Side-chain substitutions in a minibinder against a BrnT family toxin

The target was a BrnT family toxin from Desulfomonile tiedjei.

Target sequence: MRYVLQDAVFTWDANKAETNLREHSVSFEEACEVFFDPLYEMIEDDSVEGEQRWDFIGYSKANRALFVVGAEQEDDAWRIISARELEKKERLRYEEKDDT

Starting binder sequence: NEMIEEIIAALEREFERVDGLVKESKRAGDMKAYRRYRAELLNVYSDLLGYKILLKRVNALEAALQ

All structures and binding outcomes described here were predicted by computation, and none was measured in an assay.

With K26N/N43L/Y45Q, the modelled complex seemed far more loosely bound than with the starting design, which remained the template (the best design so far, on which each variant was built). In the template, binder Lys26 hydrogen-bonded to the backbone of target Glu95 and Glu96, binder Tyr45 lay against target Phe36 and Pro38, and binder Asn43 only grazed target Lys61. The variant could not be placed reliably on the target, and the loss could not be assigned to any one substitution.

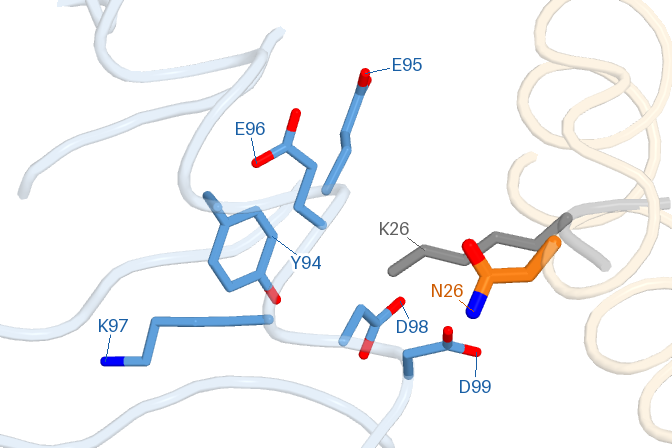
K26N overlaid on the template's pose near target residues Tyr94 to Asp99, with the old side chain in gray, the new one in orange and target residues in blue. Each close-up shows one of several predicted models, with close polar atoms joined by dashes; the discussion ignores those that don't recur across predictions.

S46V was predicted to make the binder less potent than the template at binding the target. Binder Ser46 had hydrogen-bonded to target Gln6 and Lys61, with a further backbone hydrogen bond to Gln6. Valine has no hydroxyl and branches close to the backbone, which may have suited this helical site poorly, but the variant's position was too uncertain to tell.

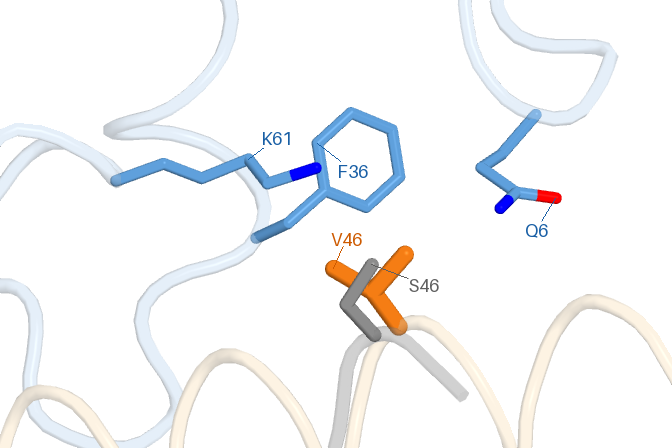
S46V beside target Gln6, Phe36 and Lys61.

Versus the template, Y45H was predicted to bind better. Binder Tyr45 had rested on target Phe36 and Pro38, whereas the smaller histidine kept the Pro38 contact and hydrogen-bonded to the backbone of Phe36. That bond may explain the gain, which came even though binder Tyr34 and Arg38 lost their hydrogen bond and salt bridge, respectively, to target Asp98. Y45H was carried forward.

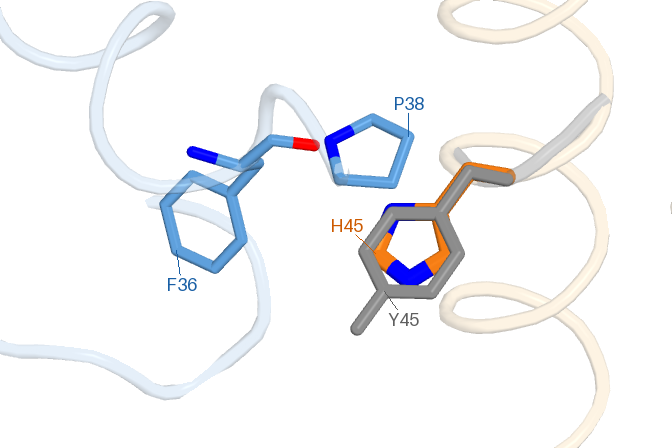
Y45H with target Phe36 and Pro38.

For the R35Q/L41I/H45E variant, the computed affinity declined sharply. In the template, binder Arg35 formed a salt bridge with target Glu95, though close to the like charge of target Arg91, and binder Leu41 sat against target Pro38 and Leu39. The variant gave up the arginine's charge, reshaped the leucine and replaced binder His45 with an acid. A more negative binder could be unwelcome on this acid-rich surface, but no dependable structure emerged to support that idea.

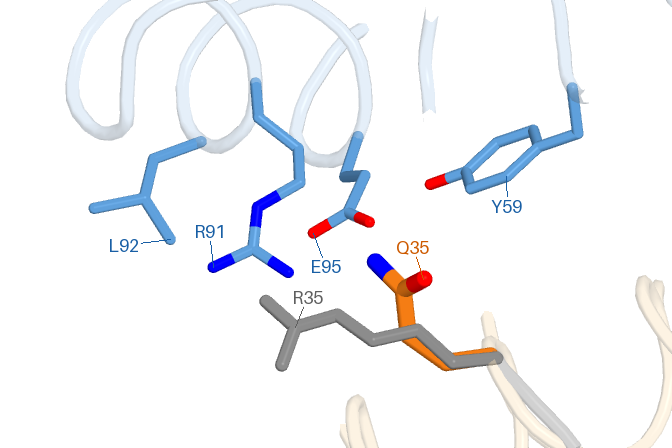
R35Q overlaid on the template's pose, with target Tyr59, Arg91, Leu92 and Glu95.

With L42Y, affinity for the target was expected to increase. Binder Leu42 had touched target Asp37, Tyr59, Ser60 and Lys61. Tyrosine gave up Tyr59 but kept the others, reached target Glu33 and Phe36, and hydrogen-bonded to the Glu33 backbone. A broad ring with a polar tip apparently suited a site offering both a packing surface and a free backbone group. L42Y joined Y45H in the template.

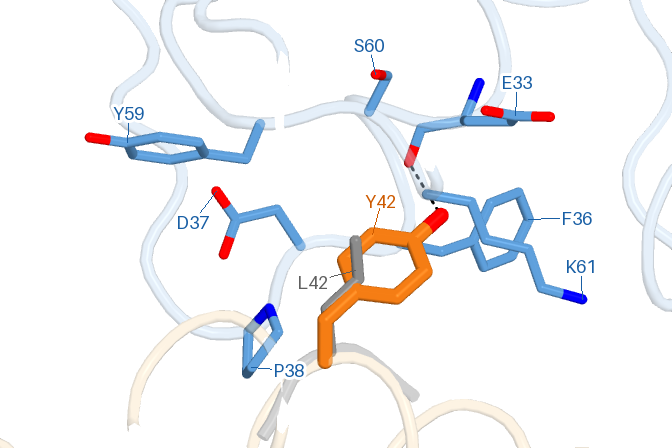
L42Y among target Glu33, Phe36, Asp37, Tyr59, Ser60 and Lys61.

With R35K/R38N/L41F, the predicted complex appeared much more loosely bound. Binder Arg38 had formed a salt bridge with target Asp37, hydrogen-bonded to target Tyr94, and lain against that residue and target Leu39 and Tyr59. Short, neutral asparagine was unlikely to do all this. However, the variant had no clear binding position, and the changes to binder Arg35 and Leu41 could also have contributed.

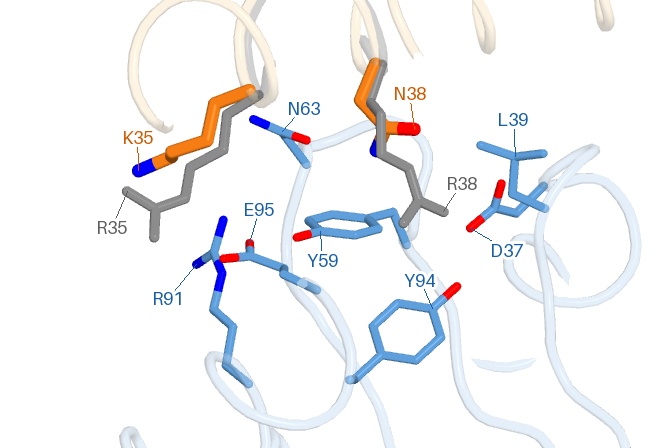
R38N and R35K overlaid on the template's pose, near target Asp37, Tyr59, Arg91, Tyr94 and Glu95.

V22A/Y34F/L49A was predicted to leave the binder far less potent at binding the target. Binder Val22 had only brushed target Leu39, while binder Tyr34 rested on target Glu95 and binder Leu49 on target Gln6 and Phe36. Every substitution trimmed a side chain, so lost packing was a plausible cause, although no trustworthy arrangement of the complex was found.

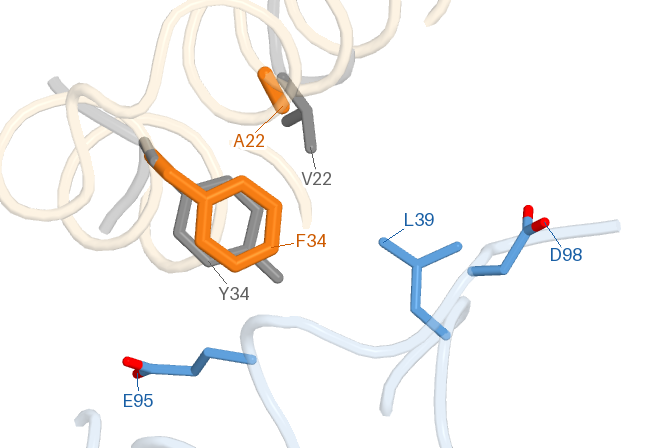
Y34F and V22A with target Leu39, Glu95 and Asp98.

Compared with the template, I53V bound worse in the prediction. Binder Ile53 had touched both Gln6 and Asp7 of the target, whereas valine, shorter by one carbon, reached only Asp7. Even this conservative change seemed to remove useful packing, a reminder that polar residues also offer surfaces for a hydrophobic side chain to lean on.

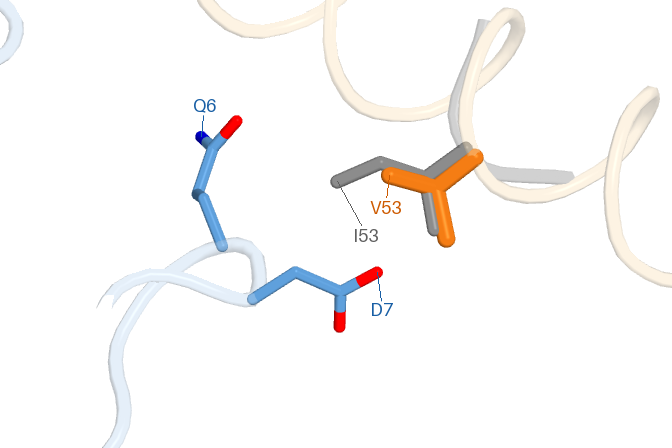
I53V next to target Gln6 and Asp7.

For the Y34K/R38L/A39S variant, the predicted affinity fell steeply, and the binder's placement became uncertain. Leucine could supply neither the salt bridge from binder Arg38 to target Asp37 nor its hydrogen bond to target Tyr94. The ring of binder Tyr34, which had lain on target Glu95, was removed too, and binder Ala39, only just in reach of target Asn63, gained a hydroxyl. Their separate effects were unresolved.

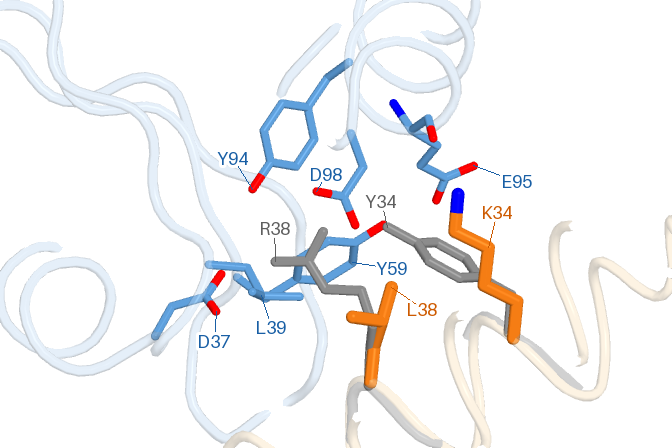
R38L and Y34K overlaid on the template's pose, with target Asp37, Leu39, Tyr59, Tyr94 and Glu95.

With V22F/R38Y/A39T, affinity was expected to decrease greatly. Tyrosine can pack and hydrogen-bond, but it lacks the charge with which binder Arg38 had paired with target Asp37. The larger residues at binder positions 22 and 39 might also have crowded their surroundings near target Leu39 and Asn63. Without a credible model of the bound variant, both explanations remained inferences.

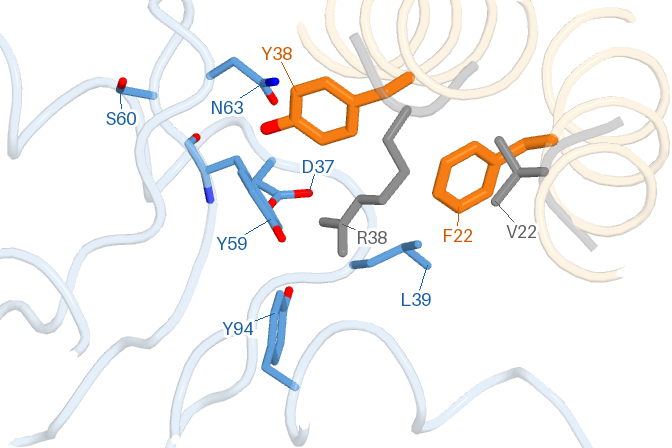
R38Y and V22F near target Asp37, Leu39, Tyr59 and Tyr94.

With Y42R, the modelled complex seemed far less tightly bound. Arginine at binder position 42 still touched target Ser60 and Lys61, but lost the tyrosine's packing against target Glu33, Phe36 and Asp37, along with the hydrogen bond to the Glu33 backbone. Binder Lys26 also lost contact with target Asp98. The arginine formed no salt bridge despite the nearby acids, which suggested that the ring's fit mattered more here than positive charge.

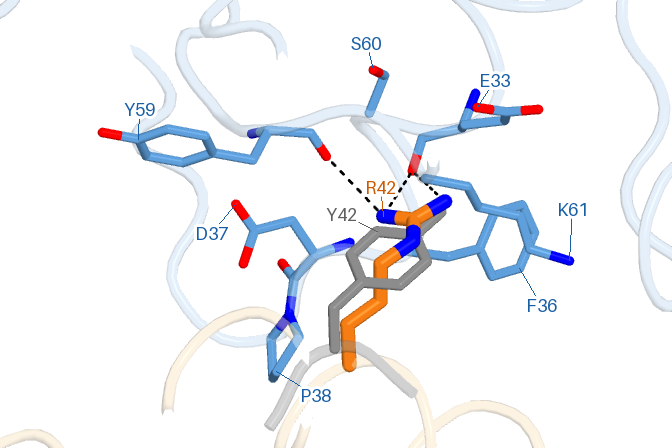
Y42R among target Glu33, Phe36, Asp37, Ser60 and Lys61.

Y34M/Y42N/H45Y was computed to render the binder much less potent than the template at binding the target. It replaced binder Tyr42 and His45, which had hydrogen-bonded to the target backbone at Glu33 and Phe36, as well as the binder ring resting on target Glu95. The new contacts could not be established, but the result agreed with the earlier preference for histidine over tyrosine at binder position 45.

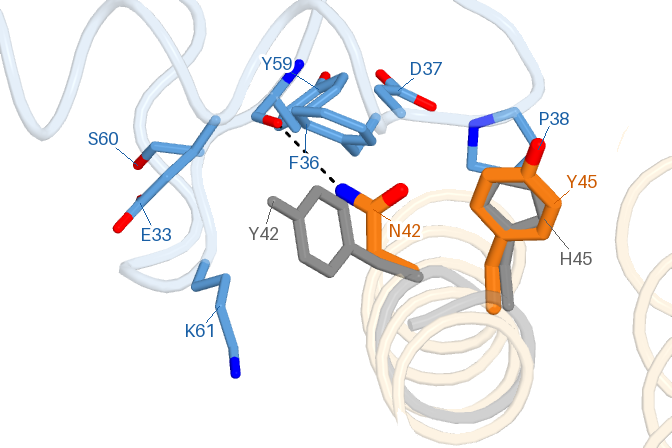
Y42N and H45Y with target Glu33, Phe36, Asp37, Pro38 and Lys61.

Versus the template, A39K was predicted to bind about equally well. Binder Ala39 had scarcely met target Asn63, while the longer lysine hydrogen-bonded to the backbone of target Lys61. The added bond brought no clear benefit, perhaps because holding a flexible side chain still and stripping away its water offset the gain. The template kept alanine.

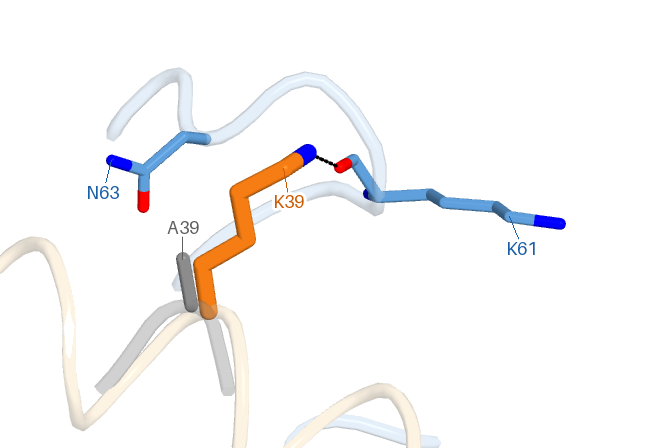
A39K beside target Lys61 and Asn63.

For the K26A/M31N/R38W variant, the computed affinity dropped a long way, and no convincing binding mode remained. In the template, binder Lys26 hydrogen-bonded to the backbone of target Glu95 and Asp98, and binder Met31 leaned on Glu95. Both were shortened, while a bulky neutral ring replaced binder Arg38 opposite target Asp37. Any of these changes could have been costly.

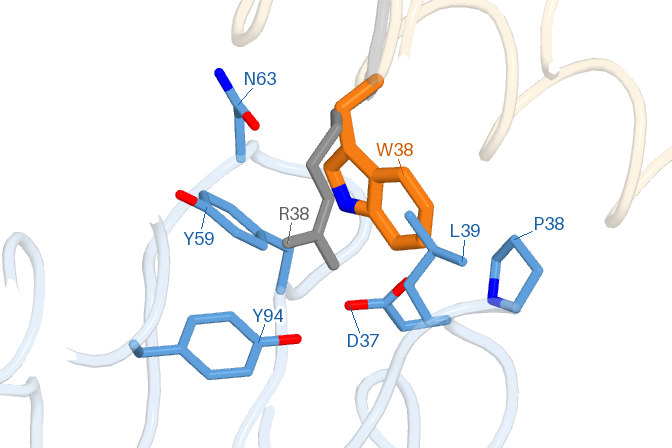
R38W overlaid on the template's pose, among target Asp37, Pro38, Leu39, Tyr59 and Tyr94.

With R38Q alone, affinity for the target was expected to decrease sharply. Glutamine can still form hydrogen bonds, but it has neither the charge that binder Arg38 offered target Asp37 nor the same reach toward target Tyr94. This single change was enough to leave the binder without a reliable placement, so losing the arginine may also have contributed to the earlier results in which it was replaced alongside other residues.

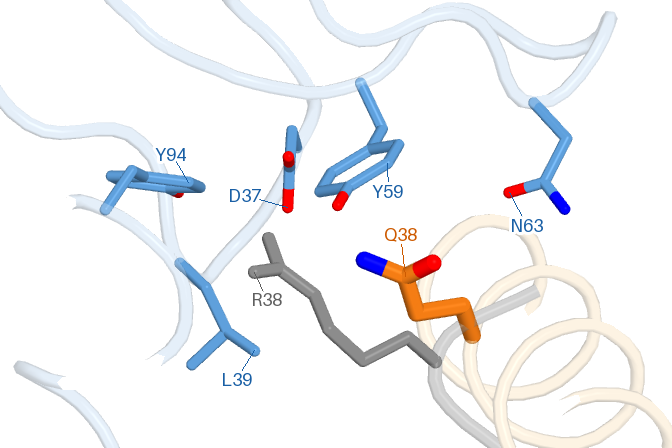
R38Q with target Asp37, Leu39, Tyr59, Asn63 and Tyr94.

With F15M/R38K/H45S, the predicted complex looked far more loosely bound, and its geometry was unsettled. Lysine preserved the charge at binder position 38, but not arginine's flat, branched end, which can engage several partners. Binder Phe15 and His45, both of which had lain against target Pro38, also lost their rings. The variant therefore did not show whether lysine alone could stand in for arginine.

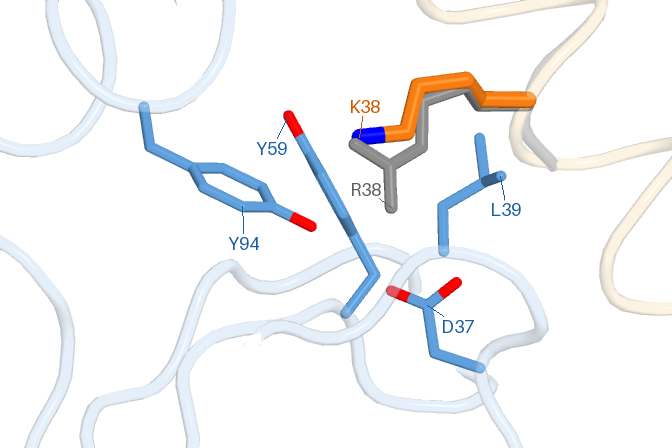
R38K overlaid on the template's pose, with target Asp37, Leu39, Tyr59 and Tyr94.

D19Y/S46M/G50S was predicted to make the binder more potent than the template at binding the target. Binder Asp19 had made no consistent contact, whereas Tyr19 settled against target Leu39. Binder Met46 kept the backbone hydrogen bond to target Gln6 and traded serine's other hydrogen bond to it for packing against Gln6 and target Phe36. Binder Ser50 hydrogen-bonded to Gln6, which glycine had hardly reached. Elsewhere, binder His45 gained packing against target Phe36, and binder Lys26 gained a hydrogen bond to the backbone of target Lys97 while losing its packing against target Asp98.

One reading was that binder Ser50 took over the polar role at target Gln6 while methionine and tyrosine covered more nonpolar surface. None of the substitutions was tried alone, so the credit belonged to the set, and all three entered the template.

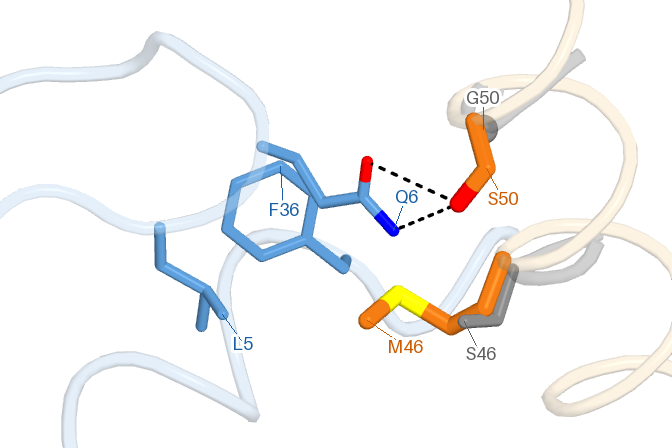
S46M and G50S with target Leu5, Gln6 and Phe36.

Against this template, Y34W bound about equally well in the prediction. Like binder Tyr34, the tryptophan rested on target Glu95, and it also touched target Tyr59 and hydrogen-bonded to target Asp99. The contacts did not explain why these additions brought no clear gain, and tyrosine was retained.

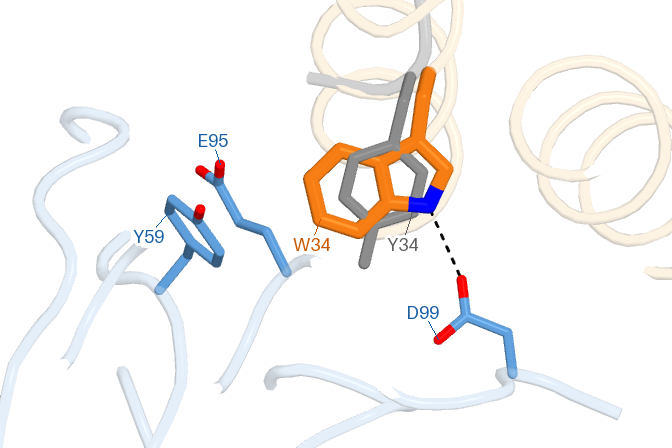
Y34W near target Tyr59, Glu95 and Asp99.

The best design overall carried D19Y/L42Y/Y45H/S46M/G50S. It was predicted to bind far better than the starting design, and its interface was modelled with confidence.

Final binder sequence: NEMIEEIIAALEREFERVYGLVKESKRAGDMKAYRRYRAELYNVHMDLLSYKILLKRVNALEAALQ

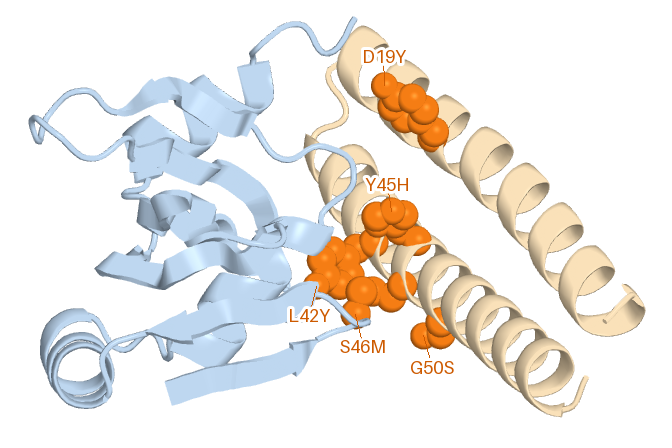
The whole final complex, with the target in pale blue, the binder in pale orange and the side chains that differ from the start as orange spheres.

The predictions favored an interface carried mainly by the binder's second helix, with side chains that combined packing and polar bonds. The clearest preferences were arginine at position 38, joining target Asp37 and Tyr94, and tyrosine at 42 and histidine at 45, bonding to the target backbone at Glu33 and Phe36. Isoleucine at 53 was preferred to valine for spanning target Gln6 and Asp7. Binder Tyr19, Met46 and Ser50 were favored as a group, covering target Leu39 and Phe36 while giving target Gln6 a hydrogen-bond partner.

Around these, binder Phe15, Leu41 and Leu49 covered the nonpolar patch of target Phe36, Pro38 and Leu39. Binder Met31 and Tyr34 rested on target Glu95, and binder Lys26, Arg35 and Arg57 paired with target Asp99, Glu95 and Asp7, respectively. None of these supporting residues was shown individually to be required.

The predictions argued against replacing binder Arg38, putting arginine at 42, or using valine at 46 or 53, and every combination that altered an established side chain from the binder's first helix or from positions 34 to 45 in contact with the target fared badly. Extra contacts from lysine at 39 or tryptophan at 34 were tolerated but brought no clear predicted gain.